# Substitutions in an antibody Fv against an EthD family reductase

The target was an EthD family reductase from a Dehalococcoidia bacterium, possibly a single domain of the protein.

Target sequence: MLTDMKCLFVVMMDIDEDKEADFNRVYDEEHIPILLQVPGVIDAARFKTSTEGAPKYVAIYEVENADVPESDAFREASDIGEWAPKIRPFTKNRSRIIYERI

The starting design was an antibody Fv, made of heavy-chain and light-chain variable domains.

Starting sequences: VH: QVQLPESGPRLVKPSETLSLTCSVSGELPFHSNIGYTWIRQHPGKGLEWIGNIIYKIGTNYSPSLKTRLTISIDTSKNQFYLRLNSATAADTAVYYCARAWAGRGGSEYGYQSIGVWGQGTTVTVSS VL: DIVMTQSPLSLPVTPGEPASISCRSSQSLVSSLGFSLLDWYLQKPGQSPQLLIYLATVRFSGVPDRFSGSGSGTYFTLKISRVEAEDVGVYYCMQSLTASPTFGQGTKVEIK

The two are predicted to dock like this:
């Protein structure tokens, strides 16, 4: 429930057009399921936008606290699988922002 | 798609060196998050992990084989290699090369999930 | 060395029937970072092994959702919700907690 969330980790990015199908497949089928294994990652969902001036894709992670996205476990998980060798080199305009509940 | 054909002599005499080559194809064949891996399977038996080389990080060898084993990589040829010295009949097996996902910083704590396997090549050690 | 013990070693099945294979490790497979470092592989007759499940529960890309993994620590289970004829072969668990991974002895799944 949105009202129960204590901390969000928000990752936005663009992807080269010719890599977009693989980007979405690897993100949804591999990367998100792996990151959900990280201690302190509670849930995750991905969204896209057509709004100009914003990165096209966002991944939103519900996390236990602001330390989770910077943890060794999170960093290790983000490198498992095809994401690091096949997808990451083609990502652009990345932002990583942590939001805490007020 | 990554493909991993194995090549090398199929017959090795006892006391000689067993040498195999694995050719790696694909858009980005070598990455430091990948363990370039050898596995073997003795006739009628299960799988035995032999060792790996993690690009730009280092090597890990099965304790039972490490005194005889060398795994190396040649990025200019897109190949990695197995050398097993002082072969005996007990080394007769199907040998697979493989590509495993390894975590950042090497293999001490694993993440050696083996996602891509070669077809395997049978090596017989006999006089 | 971490010893991996599978049960059963032979599993005759009827297509459409569920199947379950267990794997026990001689020590916990939870890494210092909190991951369960247990994989499941299938070797179909005459083929190379293929990865099914990694991190105990994560399906490898292209693996049908009838395959699921569960467990943590020292006891793990692979389930096939509805066996198909193409699922025959030998299933192996593998730990990768240590720098020298070890496989279980295998479970042969075959049609009755």

All structures were computed, and the effect of each substitution was inferred from the predicted interface rather than measured. Numbering runs sequentially along each chain, not by an antibody scheme.

The Fv began across a mostly helical surface. Light-chain L33 and F35 lay against the target's D72–A77 stretch, with F35 also reaching Q37 and V38. Light-chain Y54, L55, T57 and V58 covered target I34 and Q37, and S61 hydrogen-bonded to target R25. Heavy-chain W101, Y111 and H31 met the target loop from I80 to P85, while heavy-chain E27 formed a salt bridge with target K19. This design was the first baseline, meaning the best design so far, from which each variant was made and against which it was judged.

## Heavy-chain Y111L and light-chain R59K

Heavy-chain Y111, in CDR-H3, rested against target E76 and I80, while light-chain R59 only grazed target E29. For the Y111L and R59K variant, predicted binding was about the same, and the baseline stayed.

Neither new side chain held a steady contact. The tyrosine's contacts therefore seemed dispensable here: touching the target does not always mean contributing much.

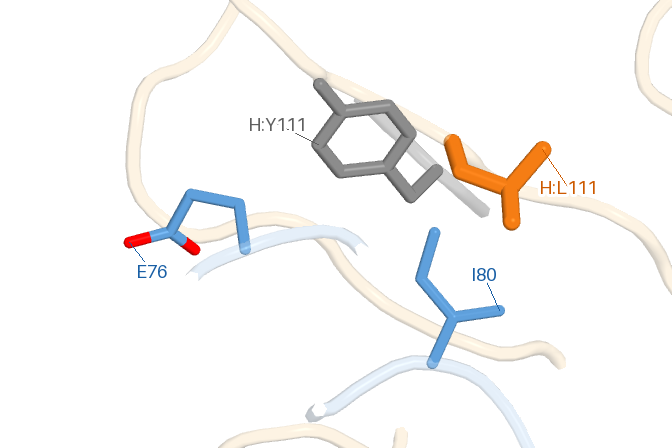
Heavy-chain Y111L beside target E76 and I80, with the old side chain in gray, the new one in orange and target residues in blue. These views use one predicted model apiece and draw its polar contacts as dashes; the description keeps to bonds found in a majority of the models.

## Heavy-chain W101S and light-chain G34F

Heavy-chain W101 lay against target G81 and E82, hydrogen-bonding to E82 and to the G81 backbone. Light-chain G34 had no steady contact. Together, W101S and G34F were expected to weaken binding greatly, and both were dropped.

The variant could not be placed reliably on the target. Serine cannot replace the broad face of an indole ring, but a phenylalanine replacing glycine could also have distorted CDR-L1.

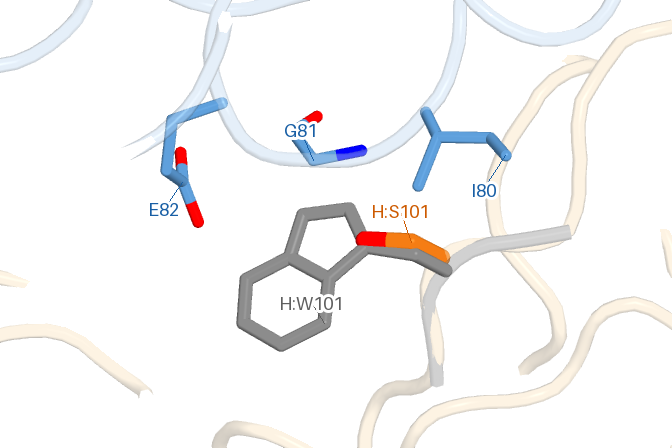
Heavy-chain W101S, laid onto the baseline pose, with target I80, G81 and E82.

## Heavy-chain R99K, G103D and Y111D

Next came three CDR-H3 substitutions: R99K, G103D and Y111D. Heavy-chain R99 had brushed target E82 and P85, G103 had brushed E76, and Y111 had covered E76 and I80. The set hurt predicted binding badly and was discarded.

No dependable pose emerged. Two new aspartates near target E76 may have caused charge repulsion, which would fit the earlier tolerance of uncharged leucine at position 111, although no substitution was isolated.

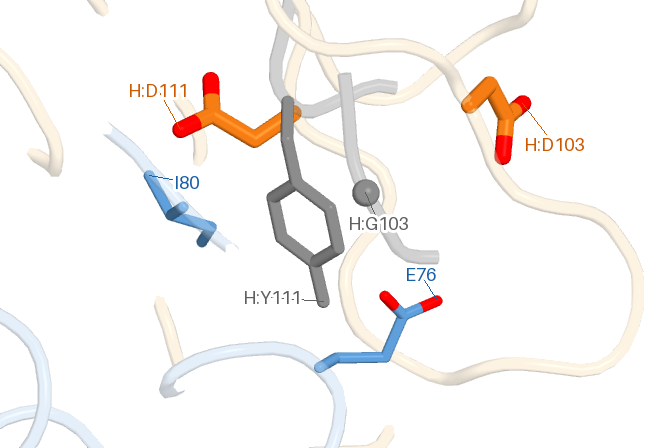
Heavy-chain Y111D and G103D, laid onto the baseline pose, with target E76 and I80.

## Heavy-chain G115H and light-chain L33T

Heavy-chain G115 had no steady contact, and light-chain L33 sat against target D72, A73 and E76. With G115H and L33T, predicted affinity rose sharply, and this variant became the baseline.

Heavy-chain H115 hydrogen-bonded to target E82. Light-chain T33 kept the leucine's neighbors and added a hydrogen bond to E76. Each substitution offered a donor to a carboxylate, plausibly suiting this acidic surface, but their shares of the gain were not separated.

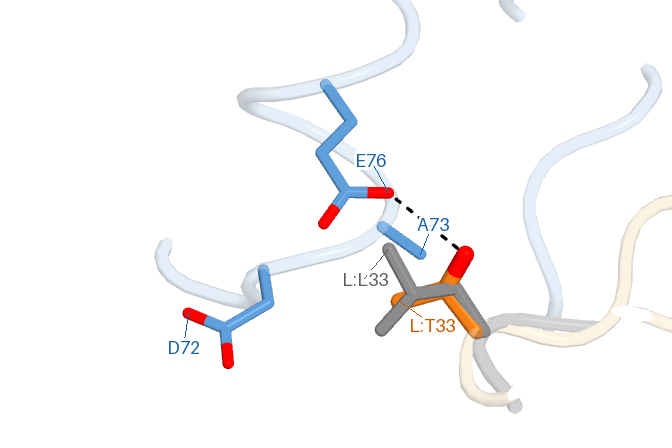
Light-chain L33T with target D72, A73 and E76.

## Heavy-chain R99D and light-chain F35L

In the new baseline, heavy-chain R99 formed a salt bridge with target E82, and light-chain F35 nestled among Q37, V38, A73 and A77. For the R99D and F35L variant, the modelled interface bound worse, so neither was kept.

D99 made no steady contact, and L35 reached only target Q37 and E76. Light-chain V58 gained target P33, but heavy-chain W101 lost its hydrogen bond to E82 and light-chain T33 its packing against E76. Reversing a charge near E82 and shrinking a well-seated ring were both likely costs.

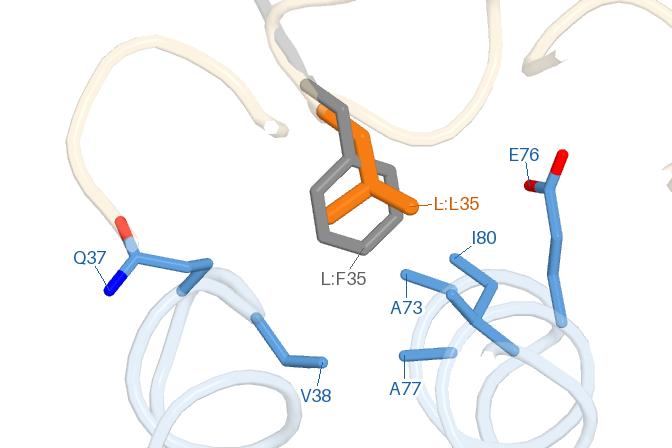
Light-chain F35L with target Q37, V38, A73, E76, A77 and I80.

## Light-chain Y54R

Light-chain Y54, a framework residue just before CDR-L2, leaned on target I34. Y54R was expected to weaken binding severely, and the baseline stood.

The prediction gave no trustworthy pose, and this time a single substitution was responsible. Arginine might look attractive with target E29 and E30 nearby, but the position probably needed an aromatic surface against the isoleucine more than a positive charge.

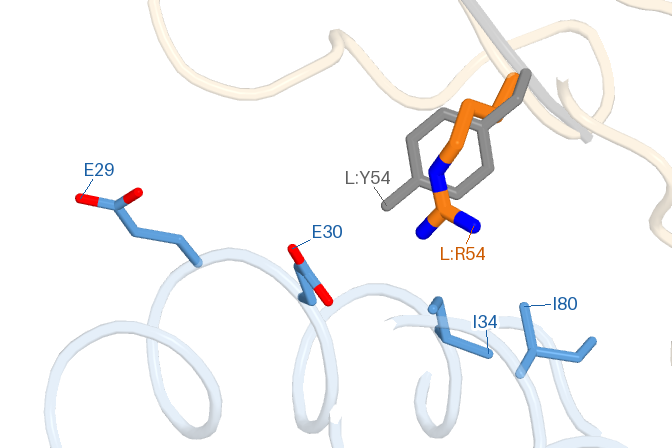
Light-chain Y54R, laid onto the baseline pose, with target E29, E30, I34 and I80.

## Heavy-chain N33H and W101N, light-chain V58A

Heavy-chain N33 skimmed target D79 and A84. Heavy-chain W101 lay against E30, G81 and E82, hydrogen-bonding to the last, and light-chain V58 touched Q37. Combining N33H, W101N and V58A did great harm to predicted binding, and none was carried forward.

The Fv's placement became uncertain. A second severe loss involving W101 raised suspicion that its large ring mattered, though the accompanying substitutions could have contributed.

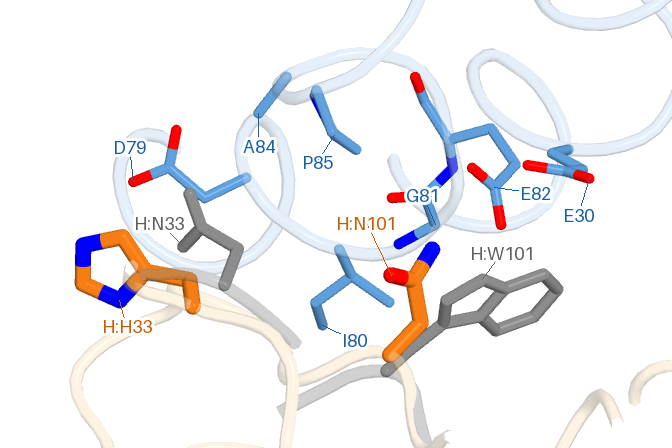
Heavy-chain W101N and N33H, laid onto the baseline pose, with target E30, D79, I80, G81, E82, A84 and P85.

## Heavy-chain N33F

Heavy-chain N33, in CDR-H1, made only glancing contact with target D79 and A84. When N33F was introduced alone, predicted affinity rose, giving a new baseline.

The phenylalanine settled against both residues. In this background, its larger side chain probably filled space that the asparagine had left open.

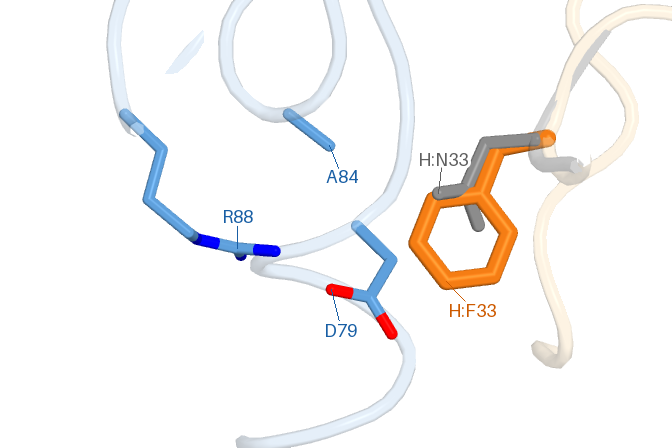
Heavy-chain N33F with target D79, A84 and R88.

## Heavy-chain I34Y and light-chain V58I

Heavy-chain I34 hardly reached target E82 and P85, and light-chain V58 touched just Q37. For the I34Y and V58I variant, the interface was predicted to bind better, and both entered the baseline.

Heavy-chain Y34 lay against E82 and P85 and hydrogen-bonded to E82, while heavy-chain H115 lost its bond to that glutamate. Light-chain I58 spread across target P33, I34 and Q37. Elsewhere in the heavy chain, E27 regained its salt bridge with K19, L28 met P85, and Y111 hydrogen-bonded to E76. Both larger side chains appeared to fit more fully, and either could have driven the gain.

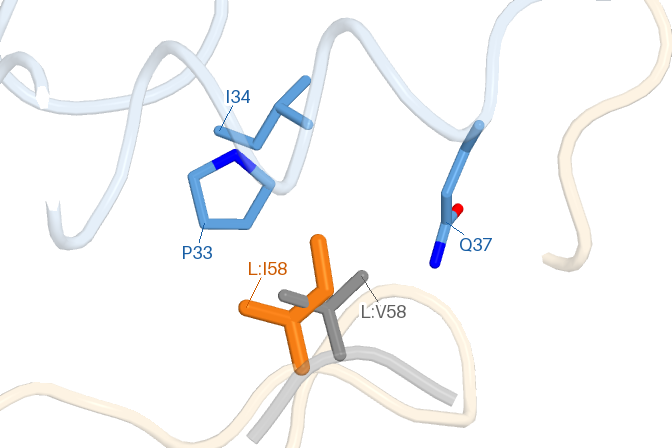
Light-chain V58I with target P33, I34 and Q37.

## Heavy-chain L28Q and light-chain Y54V

Heavy-chain L28 rested on target P85 and K86, and light-chain Y54 on target I34. L28Q with Y54V was expected to weaken binding, and the pair was set aside.

Neither replacement kept a steady contact. Heavy-chain F33 picked up P85, but the E27–K19 salt bridge and Y111–E76 hydrogen bond disappeared. Glutamine was probably too polar for the leucine's place, and valine, although hydrophobic, too short to stand in for tyrosine.

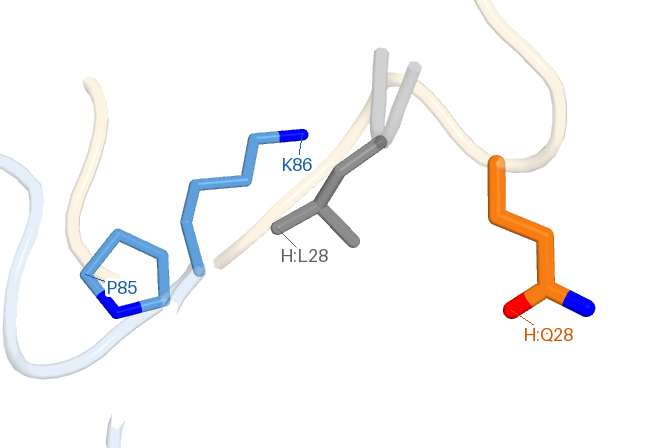
Heavy-chain L28Q with target P85 and K86.

## Heavy-chain F33W and light-chain I58L

Heavy-chain F33 covered target D79 and A84, while light-chain I58 spanned P33, I34 and Q37. The conservative pair F33W and I58L hurt predicted binding, leaving the baseline in place.

W33 added target P85 and L58 kept the isoleucine's partners, although light-chain L55 lost a backbone hydrogen bond to Q37. The contacts did not clearly explain the decline, and touching more residues was no guarantee of a better fit.

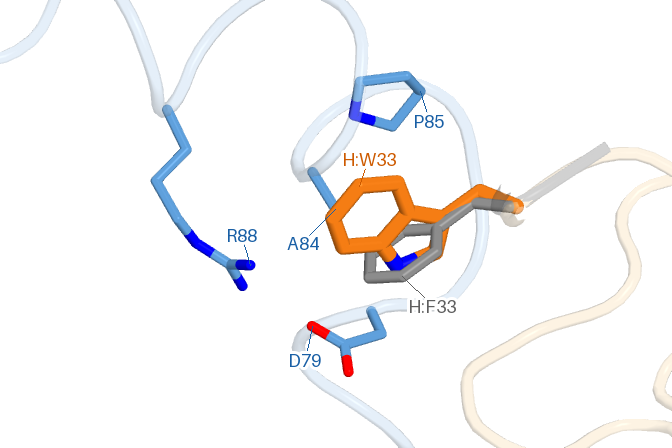
Heavy-chain F33W with target D79, A84, P85 and R88.

## Heavy-chain R99Y and light-chain I58P

Heavy-chain R99 paired with target E82, and light-chain I58 lay over P33, I34 and Q37. With R99Y and I58P, computed affinity fell steeply, and both were rejected.

Y99 had no steady partner, and P58 retained only Q37. Heavy-chain L28 came off P85 and K86, and Y111 lost its bond to E76. Contacts gained by heavy-chain H115 with E82 and light-chain L55 with I80 did not compensate. The missing salt bridge probably mattered, and proline may also have bent CDR-L2.

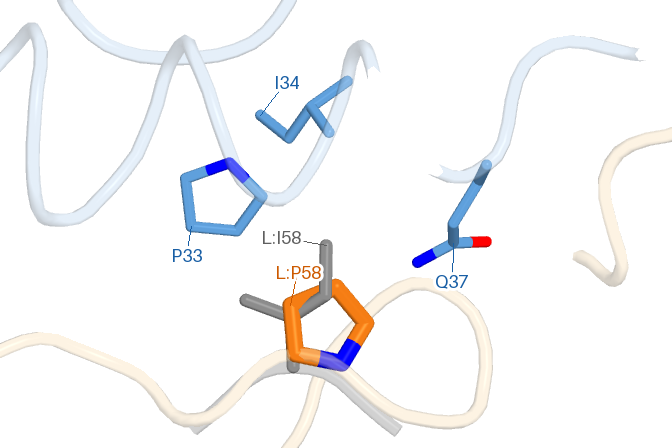
Light-chain I58P with target P33, I34 and Q37.

## Heavy-chain W101H and Y111L

Heavy-chain W101 contacted target E30, G81 and E82, and Y111 contacted E76 and I80, each making a hydrogen bond to a glutamate. For the W101H and Y111L variant, predicted binding was far worse, and the baseline held.

No convincing pose remained. Because Y111L had been tolerated earlier, W101H was the likelier cause, suggesting that a smaller ring was insufficient. However, Y111 had since gained its hydrogen bond and might have become more important.

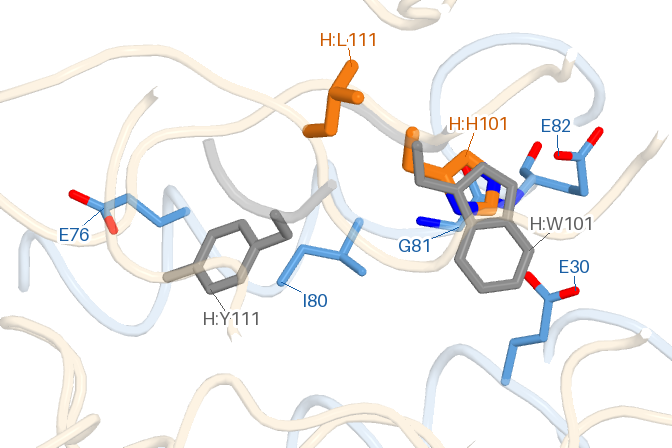
Heavy-chain W101H and Y111L, laid onto the baseline pose, with target E30, E76, I80, G81 and E82.

## Heavy-chain F33N, Q112V and S113T

Heavy-chain F33 sat against target D79 and A84, whereas Q112 and S113 had no steady contacts. F33N, Q112V and S113T were together expected to improve binding, and all three joined the baseline.

The restored asparagine now hydrogen-bonded to the D79 backbone and touched P85, while heavy-chain Y111 lost its bond to E76. V112 and T113 still made no steady contact, but these beta-branched residues may have shaped CDR-H3. The reversal at position 33 did not contradict the earlier gain from phenylalanine: its neighbor was now Y34, which may have positioned asparagine differently, and the other two substitutions could have supplied the benefit.

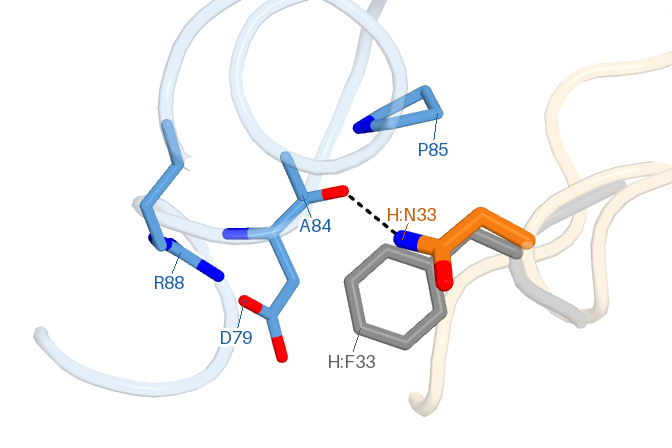
Heavy-chain F33N with target D79, A84, P85 and R88.

## Heavy-chain L28R

Heavy-chain L28 still lay against target P85 and K86. The single substitution L28R hurt predicted binding and was not retained.

R28 made a backbone hydrogen bond to K86 but lost the leucine's packing, and a new salt bridge between heavy-chain R104 and target D79 did not make up for it. As with glutamine, a polar side chain seemed to suit this spot poorly, and arginine also brought positive charge near a lysine.

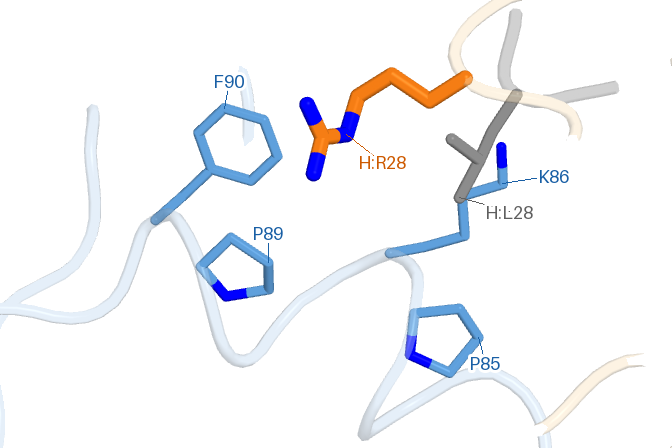
Heavy-chain L28R with target P85, K86, P89 and F90.

## The final design

The best design overall carried heavy-chain I34Y, Q112V, S113T and G115H, plus light-chain L33T and V58I. Its interface was confidently modelled, and it was predicted to bind far better than the starting design.

Final sequences: VH: QVQLPESGPRLVKPSETLSLTCSVSGELPFHSNYGYTWIRQHPGKGLEWIGNIIYKIGTNYSPSLKTRLTISIDTSKNQFYLRLNSATAADTAVYYCARAWAGRGGSEYGYVTIHVWGQGTTVTVSS VL: DIVMTQSPLSLPVTPGEPASISCRSSQSLVSSTGFSLLDWYLQKPGQSPQLLIYLATIRFSGVPDRFSGSGSGTYFTLKISRVEAEDVGVYYCMQSLTASPTFGQGTKVEIK

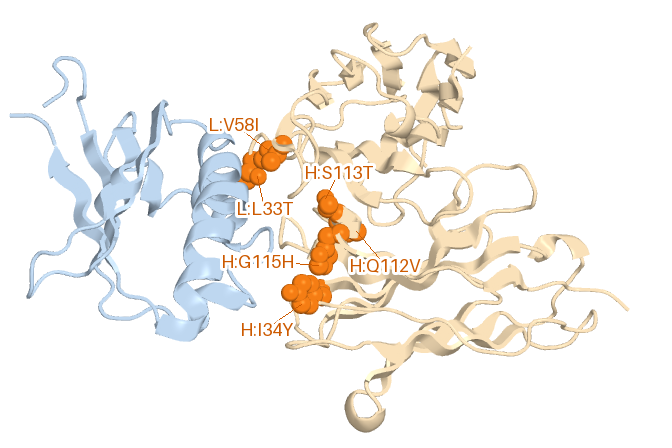
The final complex, with the target in pale blue, the binder in pale orange and side chains that differ from the start as orange spheres.

## What this target wants from a binder

The predictions favored surrounding target E82 with heavy-chain side chains that could donate hydrogen bonds: arginine at 99 for a salt bridge, tyrosine at 34, and tryptophan at 101 lying over G81. Every variant replacing that tryptophan fared far worse, though each had other substitutions too. Heavy-chain 28 preferred leucine against target P85 and K86. Heavy-chain 33 accepted phenylalanine or asparagine depending on context, and the favored design had valine and threonine at 112 and 113 and histidine at 115, all without steady target contacts.

In the light chain, the predictions favored tyrosine at 54 against target I34, isoleucine at 58 across P33, I34 and Q37, phenylalanine at 35 between Q37 and A77, and a small hydroxyl-bearing threonine at 33 beside E76.

They argued against acidic residues facing target E76 or E82, smaller replacements for the aromatics at heavy-chain 101 and light-chain 35 and 54, and proline at light-chain 58. Although the surface was acidic, arginine was disfavored at light-chain 54 and heavy-chain 28, where it displaced hydrophobic packing.